Client: Which surface of the target, an S8 family serine peptidase from Mycoplasmopsis felis, does this 68-residue minibinder cover?

The target sequence: MGVSKIEIMISSNFENKIEKLKNYLFNLYKEQIPIFYGEKTKILSIAKLEKINNDDLLNKIIAFLKNEKIAINEIYDFKSKKTYDNLVLDINKEIFKNQIHQNTSNWTNYFDQNFSFINNNFQFESIGLSKDILLNHWRKYNNEEVFVGILESGGVINTSYEAFKWGINNKKEINYRNHWLFQESFSDHADKVAEIIIGDKFGINKTANLISVQLLLWNGLSGEMEYLLNKTSIINHSWGLKKEHIYKNYNWISEYFDFFIKNNPELINIVASGNYYDDS

The starting binder: MSEIEKLVKEVKKKYGYEDIPDMVIRYMLKVYEAEKPDMSEEDFLKKGAKYARKNPKEVIEYINQNPL

Predicted complex (target, then binder):
Amino acid sequence: MGVSKIEIMISSNFENKIEKLKNYLFNLYKEQIPIFYGEKTKILSIAKLEKINNDDLLNKIIAFLKNEKIAINEIYDFKSKKTYDNLVLDINKEIFKNQIHQNTSNWTNYFDQNFSFINNNFQFESIGLSKDILLNHWRKYNNEEVFVGILESGGVINTSYEAFKWGINNKKEINYRNHWLFQESFSDHADKVAEIIIGDKFGINKTANLISVQLLLWNGLSGEMEYLLNKTSIINHSWGLKKEHIYKNYNWISEYFDFFIKNNPELINIVASGNYYDDS
Amino acid sequence: MSEIEKLVKEVKKKYGYEDIPDMVIRYMLKVYEAEKPDMSEEDFLKKGAKYARKNPKEVIEYINQNPL
């Protein structure tokens, strides 16, 4: 049994065609195939059903798109669970097992090591942020309209965490979205990431609104990114790939991020840096 | 009948989920295999079925918007 789907990058206007495609496929297969087009991601996602031949389904979708004069940017066929699961599970398992990268450029390790802001502000100062700079920024800019998204595989923030109390009491939106099958999947790591952004004492911008989203890589990024792109143009990614998988598998993830940026030119993606230079 | 459709039928009969649409049971089984949570398949399905019974329109809409 496998998790598999087709994803098609379509920059042109497809929003008005989605119901026509659903009807077309239903008339062919007599099955309600789950299909979604993200208006922000510009990704058409189609579930594969085992009773429907995969090559036939893909060919019919391509024929429909050609008849509607819709250009296809790319096609990603996420194959059997073994192939897709090897990519996703290796990312999730290996990232969490090997949390330490060479040098301290790993965003996760940076956050875990640097919560002691007031008495140990050296780490903020190493990136050019002093206490005085942060205080003057907060005084000068009340950014009530700023939304920051965080995306990570460990789970979501716990809105009862004391560090969020000021924002909640001052009517800031501090929320999370987890999958309905993973209710209450809270992560201490997500809390620490959010605390460095909006925390009462250690936040860079405690006046910002924040939405925490759980990354489900087996879902191919598209669902989580569609949700986040409808909320904000500033997204922090606290996940990454092991170095040995970056060369082989990171290309489709890079292509997805390039496509997200292409279709959302105001998007600010903040991504944990990989360690690429130590393999020479 | 495909392997997953056979499993869906067996799960619905074994645990009494005949009232839950096949697409929902199939989705839960696919997610369980992909995520391999630290719980039994039975407990995962029971928890998901409880939510789906209380929120059937939400769950169906989610699955249609997040194809898997």

Consultant: It covers the target's loops around His179 to Gln183 and Trp218, its N-terminus, and the strands and loops near Phe36 and Glu50. All structures and binding outcomes here come from computer prediction, not measurement.

Client: Each trial is compared with the parent, the best design so far. Does replacing binder Tyr51 with Arg enhance predicted affinity?

Consultant: No, it diminishes it. Tyr51, in helix 3, lies against target Trp180 and Gln183. Arg keeps those contacts and adds hydrogen bonds to both residues, but these apparently cannot make up for the aromatic ring.

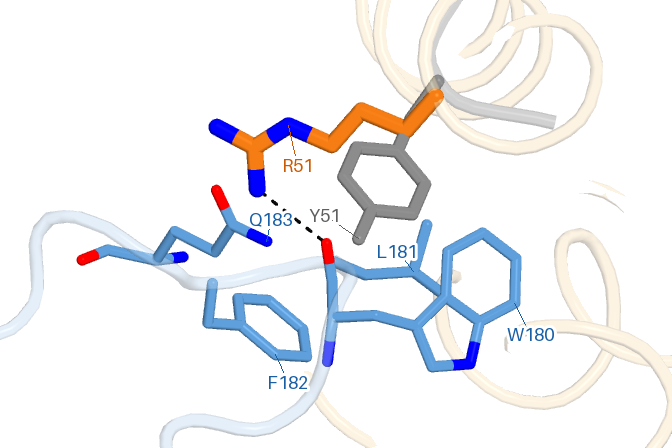
Tyr51 to Arg beside target Trp180 and Gln183, with the old side chain gray, the new one orange and target residues blue. Dashes in these pictures mark polar contacts in a single prediction; the text follows the consensus of the predictions, so the two can differ.

Client: With Gly48 to Trp, does predicted binding go down?

Consultant: Yes, it does. Gly48, also in helix 3, only grazes target Trp180 and Leu181. Trp reaches from Trp180 to Gln183, but binder Met28, Lys30 and Tyr51 lose contacts, suggesting that its bulk displaces other parts of the interface.

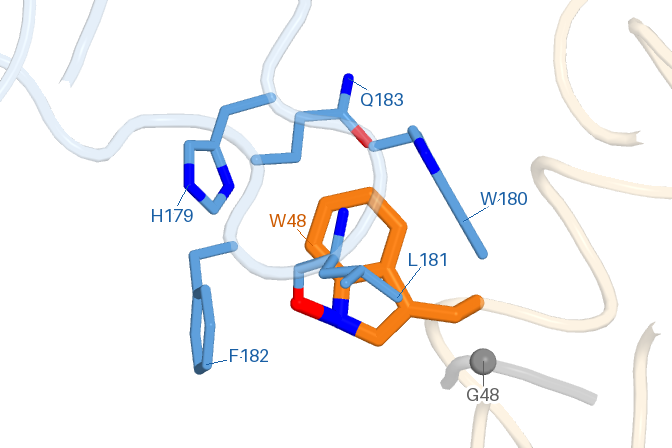
Gly48 to Trp, with target His179 to Gln183.

Client: True or false: Glu5 to Met, Lys47 to Pro and Tyr62 to Pro together leave predicted binding about equal?

Consultant: False; it is far worse, and the binder cannot be placed reliably. In the parent, Tyr62 rests on target His179 and Trp180, while the other two contribute little contact. Prolines could disrupt helices 3 and 4, though no replacement is isolated.

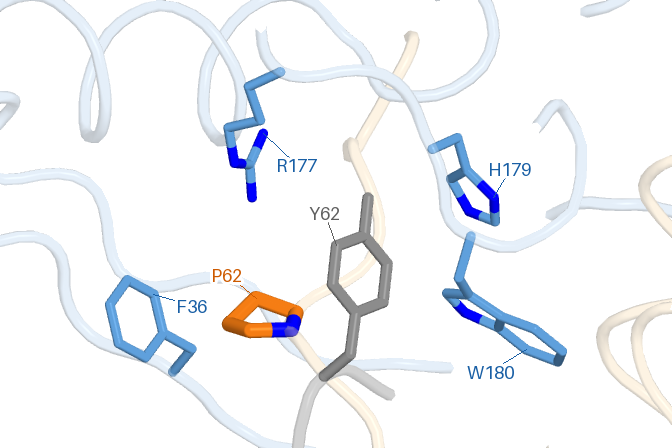
Tyr62 to Pro near target His179 and Trp180, with the variant overlaid on the parent's pose.

Client: Do Leu29 to Lys, Phe44 to Ala and Leu68 to Arg improve modelled affinity?

Consultant: No, it falls sharply, again with no dependable binding arrangement. Leu29 only brushes target Met1, but Phe44 meets target Leu181 and Phe182, and the terminal Leu68 meets Val3 and Trp218. Losing hydrophobic packing is a plausible cause, without singling out one replacement.

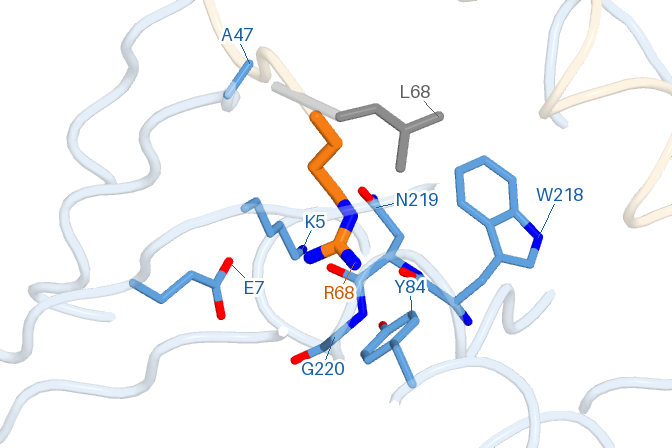
Leu68 to Arg near target Trp218, with the variant overlaid on the parent's pose.

Client: Does expected binding drop with Tyr27 to Trp, Val31 to Met and Glu33 to Tyr?

Consultant: Yes, it drops. In helix 2, Trp27 loses tyrosine's hydrogen bond to target His179, Met31 leaves target Phe182 and Trp218, and Tyr33 settles on target Met1. Binder Glu35 also loses Trp218. The larger side chains may collectively fit this face less well.

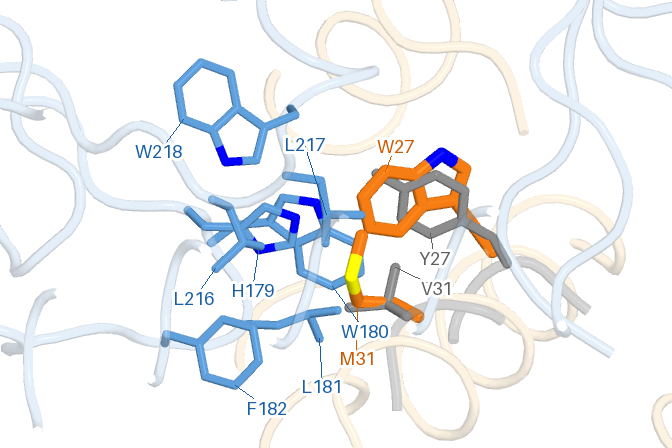
Tyr27 to Trp and Val31 to Met among target His179, Leu181, Phe182 and Trp218.

Client: My claim is that the Ala34 to Ile variant and the parent bind about equally. Is that the prediction?

Consultant: No, the variant is predicted to bind better and becomes the parent. Both residues touch target Val3 and Trp218 from helix 2, and the larger isoleucine probably fills that hydrophobic space more fully. Binder Glu5 also gains a salt bridge to target Lys51, while binder Lys30 loses a hydrogen bond.

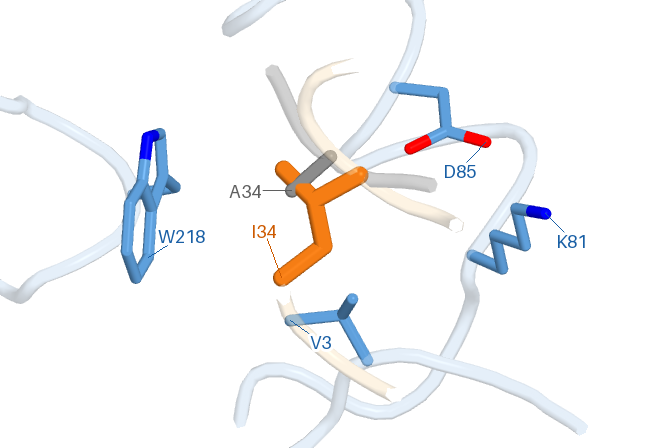
Ala34 to Ile beside target Val3 and Trp218.

Client: Is predicted affinity enhanced by Leu29 to Tyr, Lys36 to Tyr and Gln65 to Trp?

Consultant: No, it is diminished. Neither tyrosine holds a lasting target contact. Trp65, in helix 4, keeps glutamine's contact with target Phe36 and adds Glu226 and Tyr227. The contacts do not explain the decline.

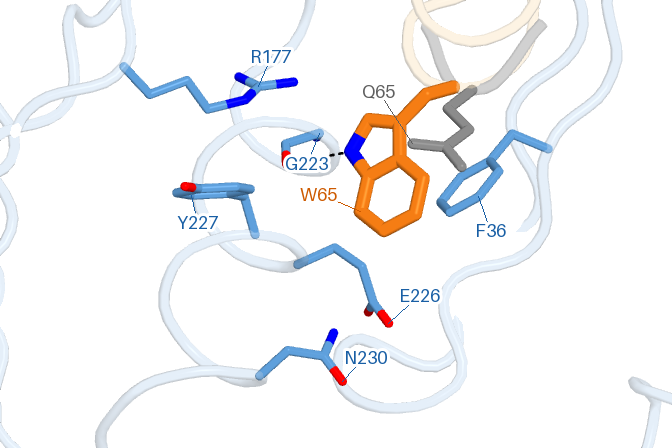
Gln65 to Trp near target Phe36, Glu226 and Tyr227.

Client: Does Glu33 to Arg lower modelled binding?

Consultant: No, it stays level, so the parent remains. Either side chain lies against target Met1, suggesting that the sign of the charge matters little here.

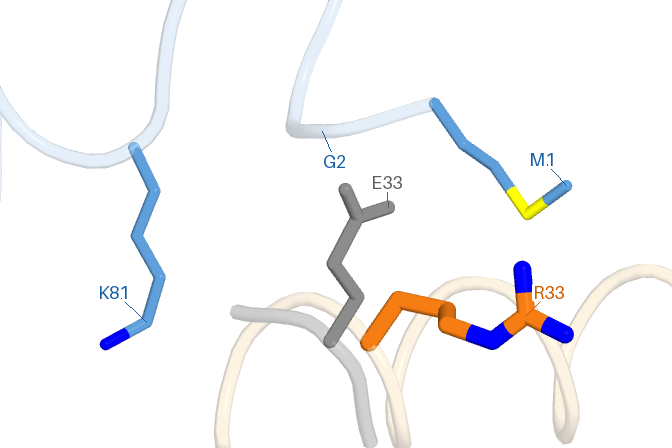
Glu33 to Arg beside target Met1.

Client: True or false: Pro67 to Arg makes little difference to predicted binding?

Consultant: False; it is far worse. Pro67, in the binder's tail, nestles among target Pro34, Ile35, Phe36, Ser45, Ile46 and Ala47. Arg retains only Phe36, and contacts shift elsewhere too. A long, charged chain seems ill suited to this largely nonpolar pocket.

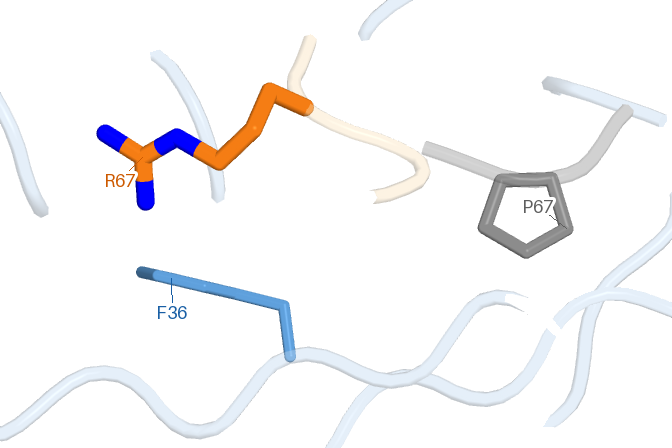
Pro67 to Arg near target Phe36, with the parent overlaid on the variant's pose.

Client: Does Ala52 to Val raise expected affinity?

Consultant: No, it is comparable, and Ala stays. Ala52 in helix 3 just skims target Trp180, and Val makes no persistent contact, so little changes at the interface.

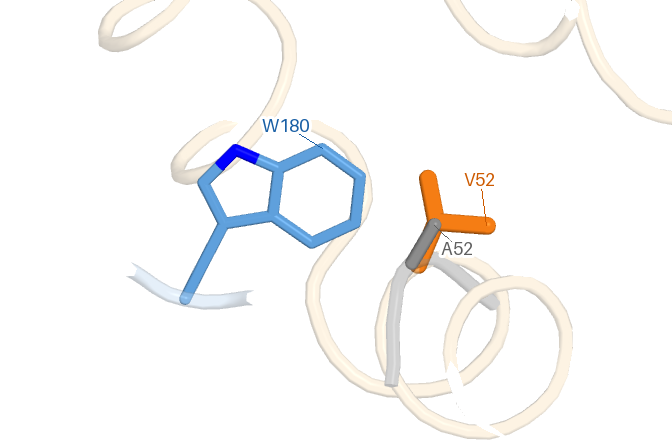
Ala52 to Val near target Trp180.

Client: After Pro67 to Asp, does predicted binding go down?

Consultant: Yes, steeply. Asp keeps none of proline's pocket contacts, and the binder shifts position. With either charge faring badly, the compact, nonpolar ring is probably what this site favors.

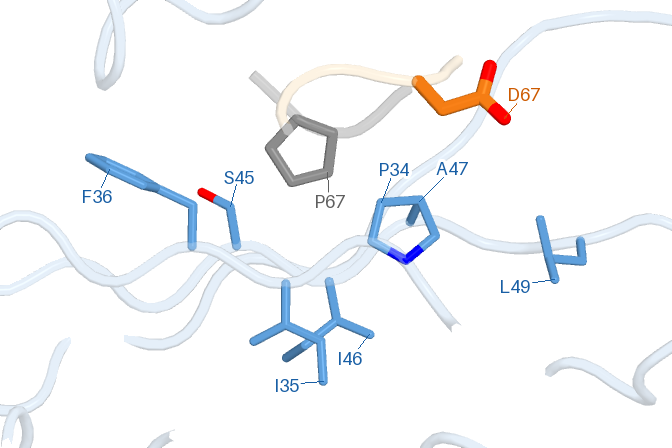
Pro67 to Asp, with target Pro34 to Phe36 and Ser45 to Ala47.

Client: Suppose I claim that Ile4 to Met leaves modelled binding about equal. True?

Consultant: False; it improves, and Met4 is carried forward. Both residues touch target Met1 and Glu50 from helix 1. Flexible methionine may fit more comfortably, but the unchanged partners offer no clear explanation.

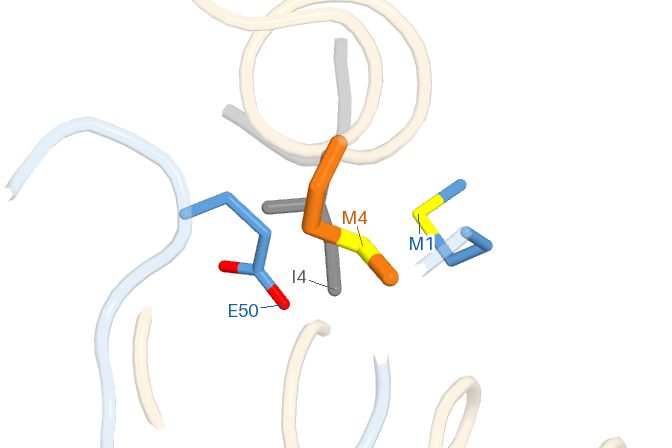
Ile4 to Met beside target Met1 and Glu50.

Client: Does Ser2 to Thr enhance predicted affinity?

Consultant: No, it is comparable, so Ser stays. At the binder's N-terminus, Thr keeps the contact with target Glu50 and adds Lys51, to no evident benefit.

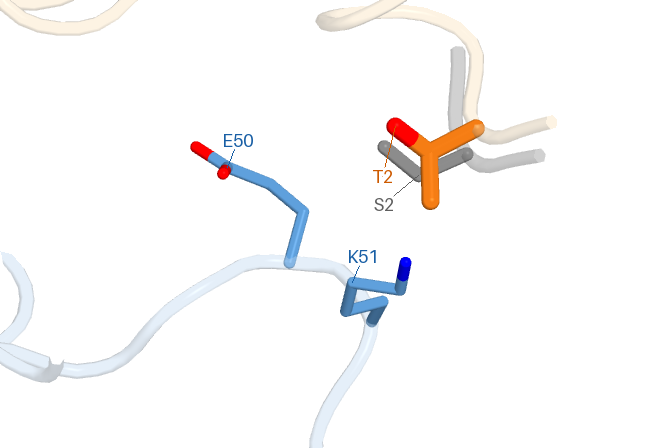
Ser2 to Thr beside target Glu50 and Lys51.

Client: Do Glu5 to Tyr, Lys30 to Met and Glu35 to Asp weaken expected binding?

Consultant: No, it stays level, and the parent is kept. Tyr5 and Met30 give up salt bridges to target Lys51 and Glu50 but still touch Lys51 and Val3, respectively. Asp35 retains the hydrogen bond to target Trp218. Those bridges may be dispensable, or the effects may cancel, since Tyr5 also removes a negative charge near target Glu31.

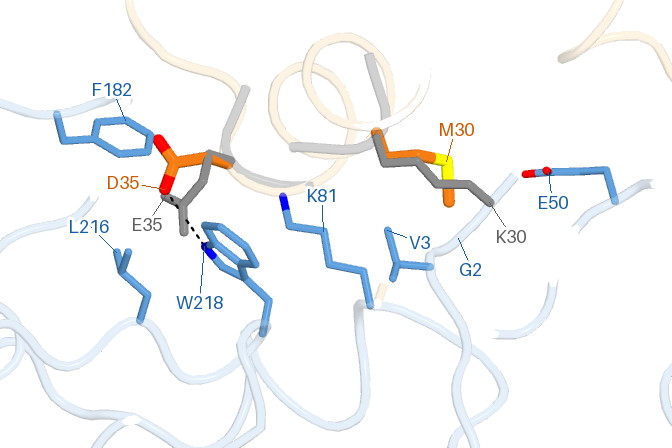
Glu35 to Asp and Lys30 to Met, with target Val3, Glu50, Phe182 and Trp218.

Client: True or false: the Asn66 to Glu variant is predicted to bind about as well as the parent?

Consultant: False; it binds worse in the prediction. Asn66, in the tail, lightly touches target Asn219 and Gly223. Glu gains a salt bridge to target Arg177 and a hydrogen bond to Asn219, but sits near the negative Glu224, and binder Tyr62 loses its own bond to Asn219. Those costs may outweigh the gains.

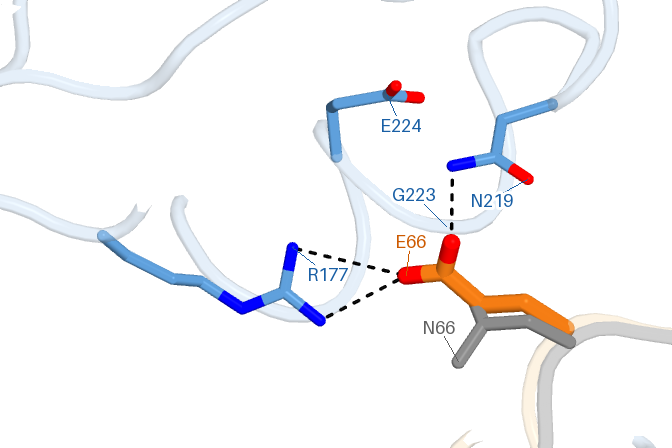
Asn66 to Glu among target Arg177, Asn219, Gly223 and Glu224.

Client: Does Tyr62 to His improve modelled affinity?

Consultant: No, it is comparable, and Tyr stays. His still lies against target His179 and Trp180, hydrogen bonding to Trp180 instead of Asn219, which binder Asn66 picks up. Either ring seems adequate.

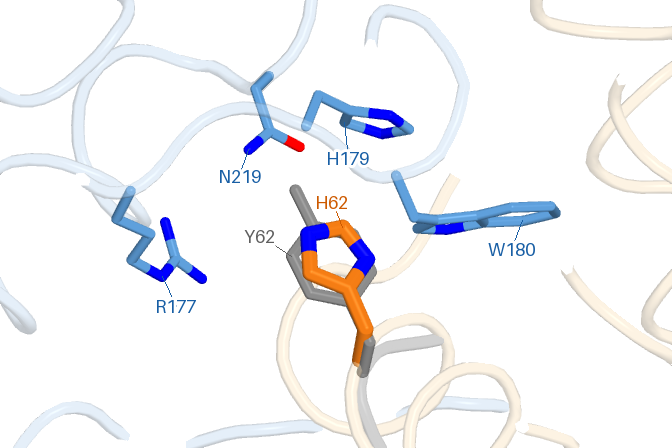
Tyr62 to His near target His179, Trp180 and Asn219.

Client: With Met23 to Leu, Tyr27 to Glu and Glu35 to Ala, does predicted binding fall?

Consultant: No, it rises, giving a new parent. Leu23 reaches target Pro34, where Met had no stable contact. Glu27 keeps the hydrogen bond to target His179 and the contact with Trp180, but leaves Leu181. Ala35 gives up the bond to target Trp218. Binder Val24 newly meets target Trp180, and binder Arg26 meets Leu49 and Glu50. Helix 2 may sit better, though no single replacement can take the credit.

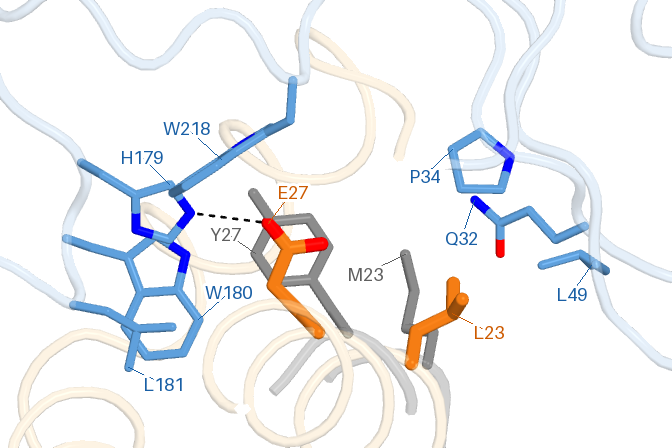
Tyr27 to Glu and Met23 to Leu, with target Pro34, His179 and Trp180.

Client: Which design is best overall?

Consultant: That one, carrying Met4, Leu23, Glu27, Ile34 and Ala35. It is predicted to bind far better than the start, with a confidently modelled interface.

Its sequence: MSEMEKLVKEVKKKYGYEDIPDLVIREMLKVYEIAKPDMSEEDFLKKGAKYARKNPKEVIEYINQNPL

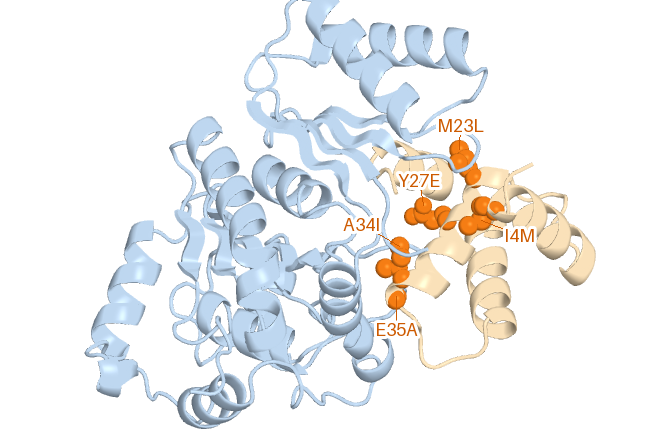
The final complex, with the target pale blue, the binder pale orange and side chains that differ from the start as orange spheres.

Client: What does this target want from a binder?

Consultant: The predictions favor nonpolar and aromatic cover over target Trp180, Leu181 and Phe182, supplied by binder Val24, Met28, Val31, Phe44, Tyr51, Val59 and a ring at 62. They favor Ile34 against target Val3 and Trp218, Met4 beside target Glu50, and Pro67 in the pocket by target Phe36. Leu68 also covers Trp218, and a hydrogen bond from position 27 to target His179 persists in the best design, though neither is tested alone.

They disfavor charge at binder position 67, Trp at 48, Arg at 51, Glu at 66 and, less certainly, prolines within helices. Extra hydrogen bonds or salt bridges alone do not ensure better predicted binding.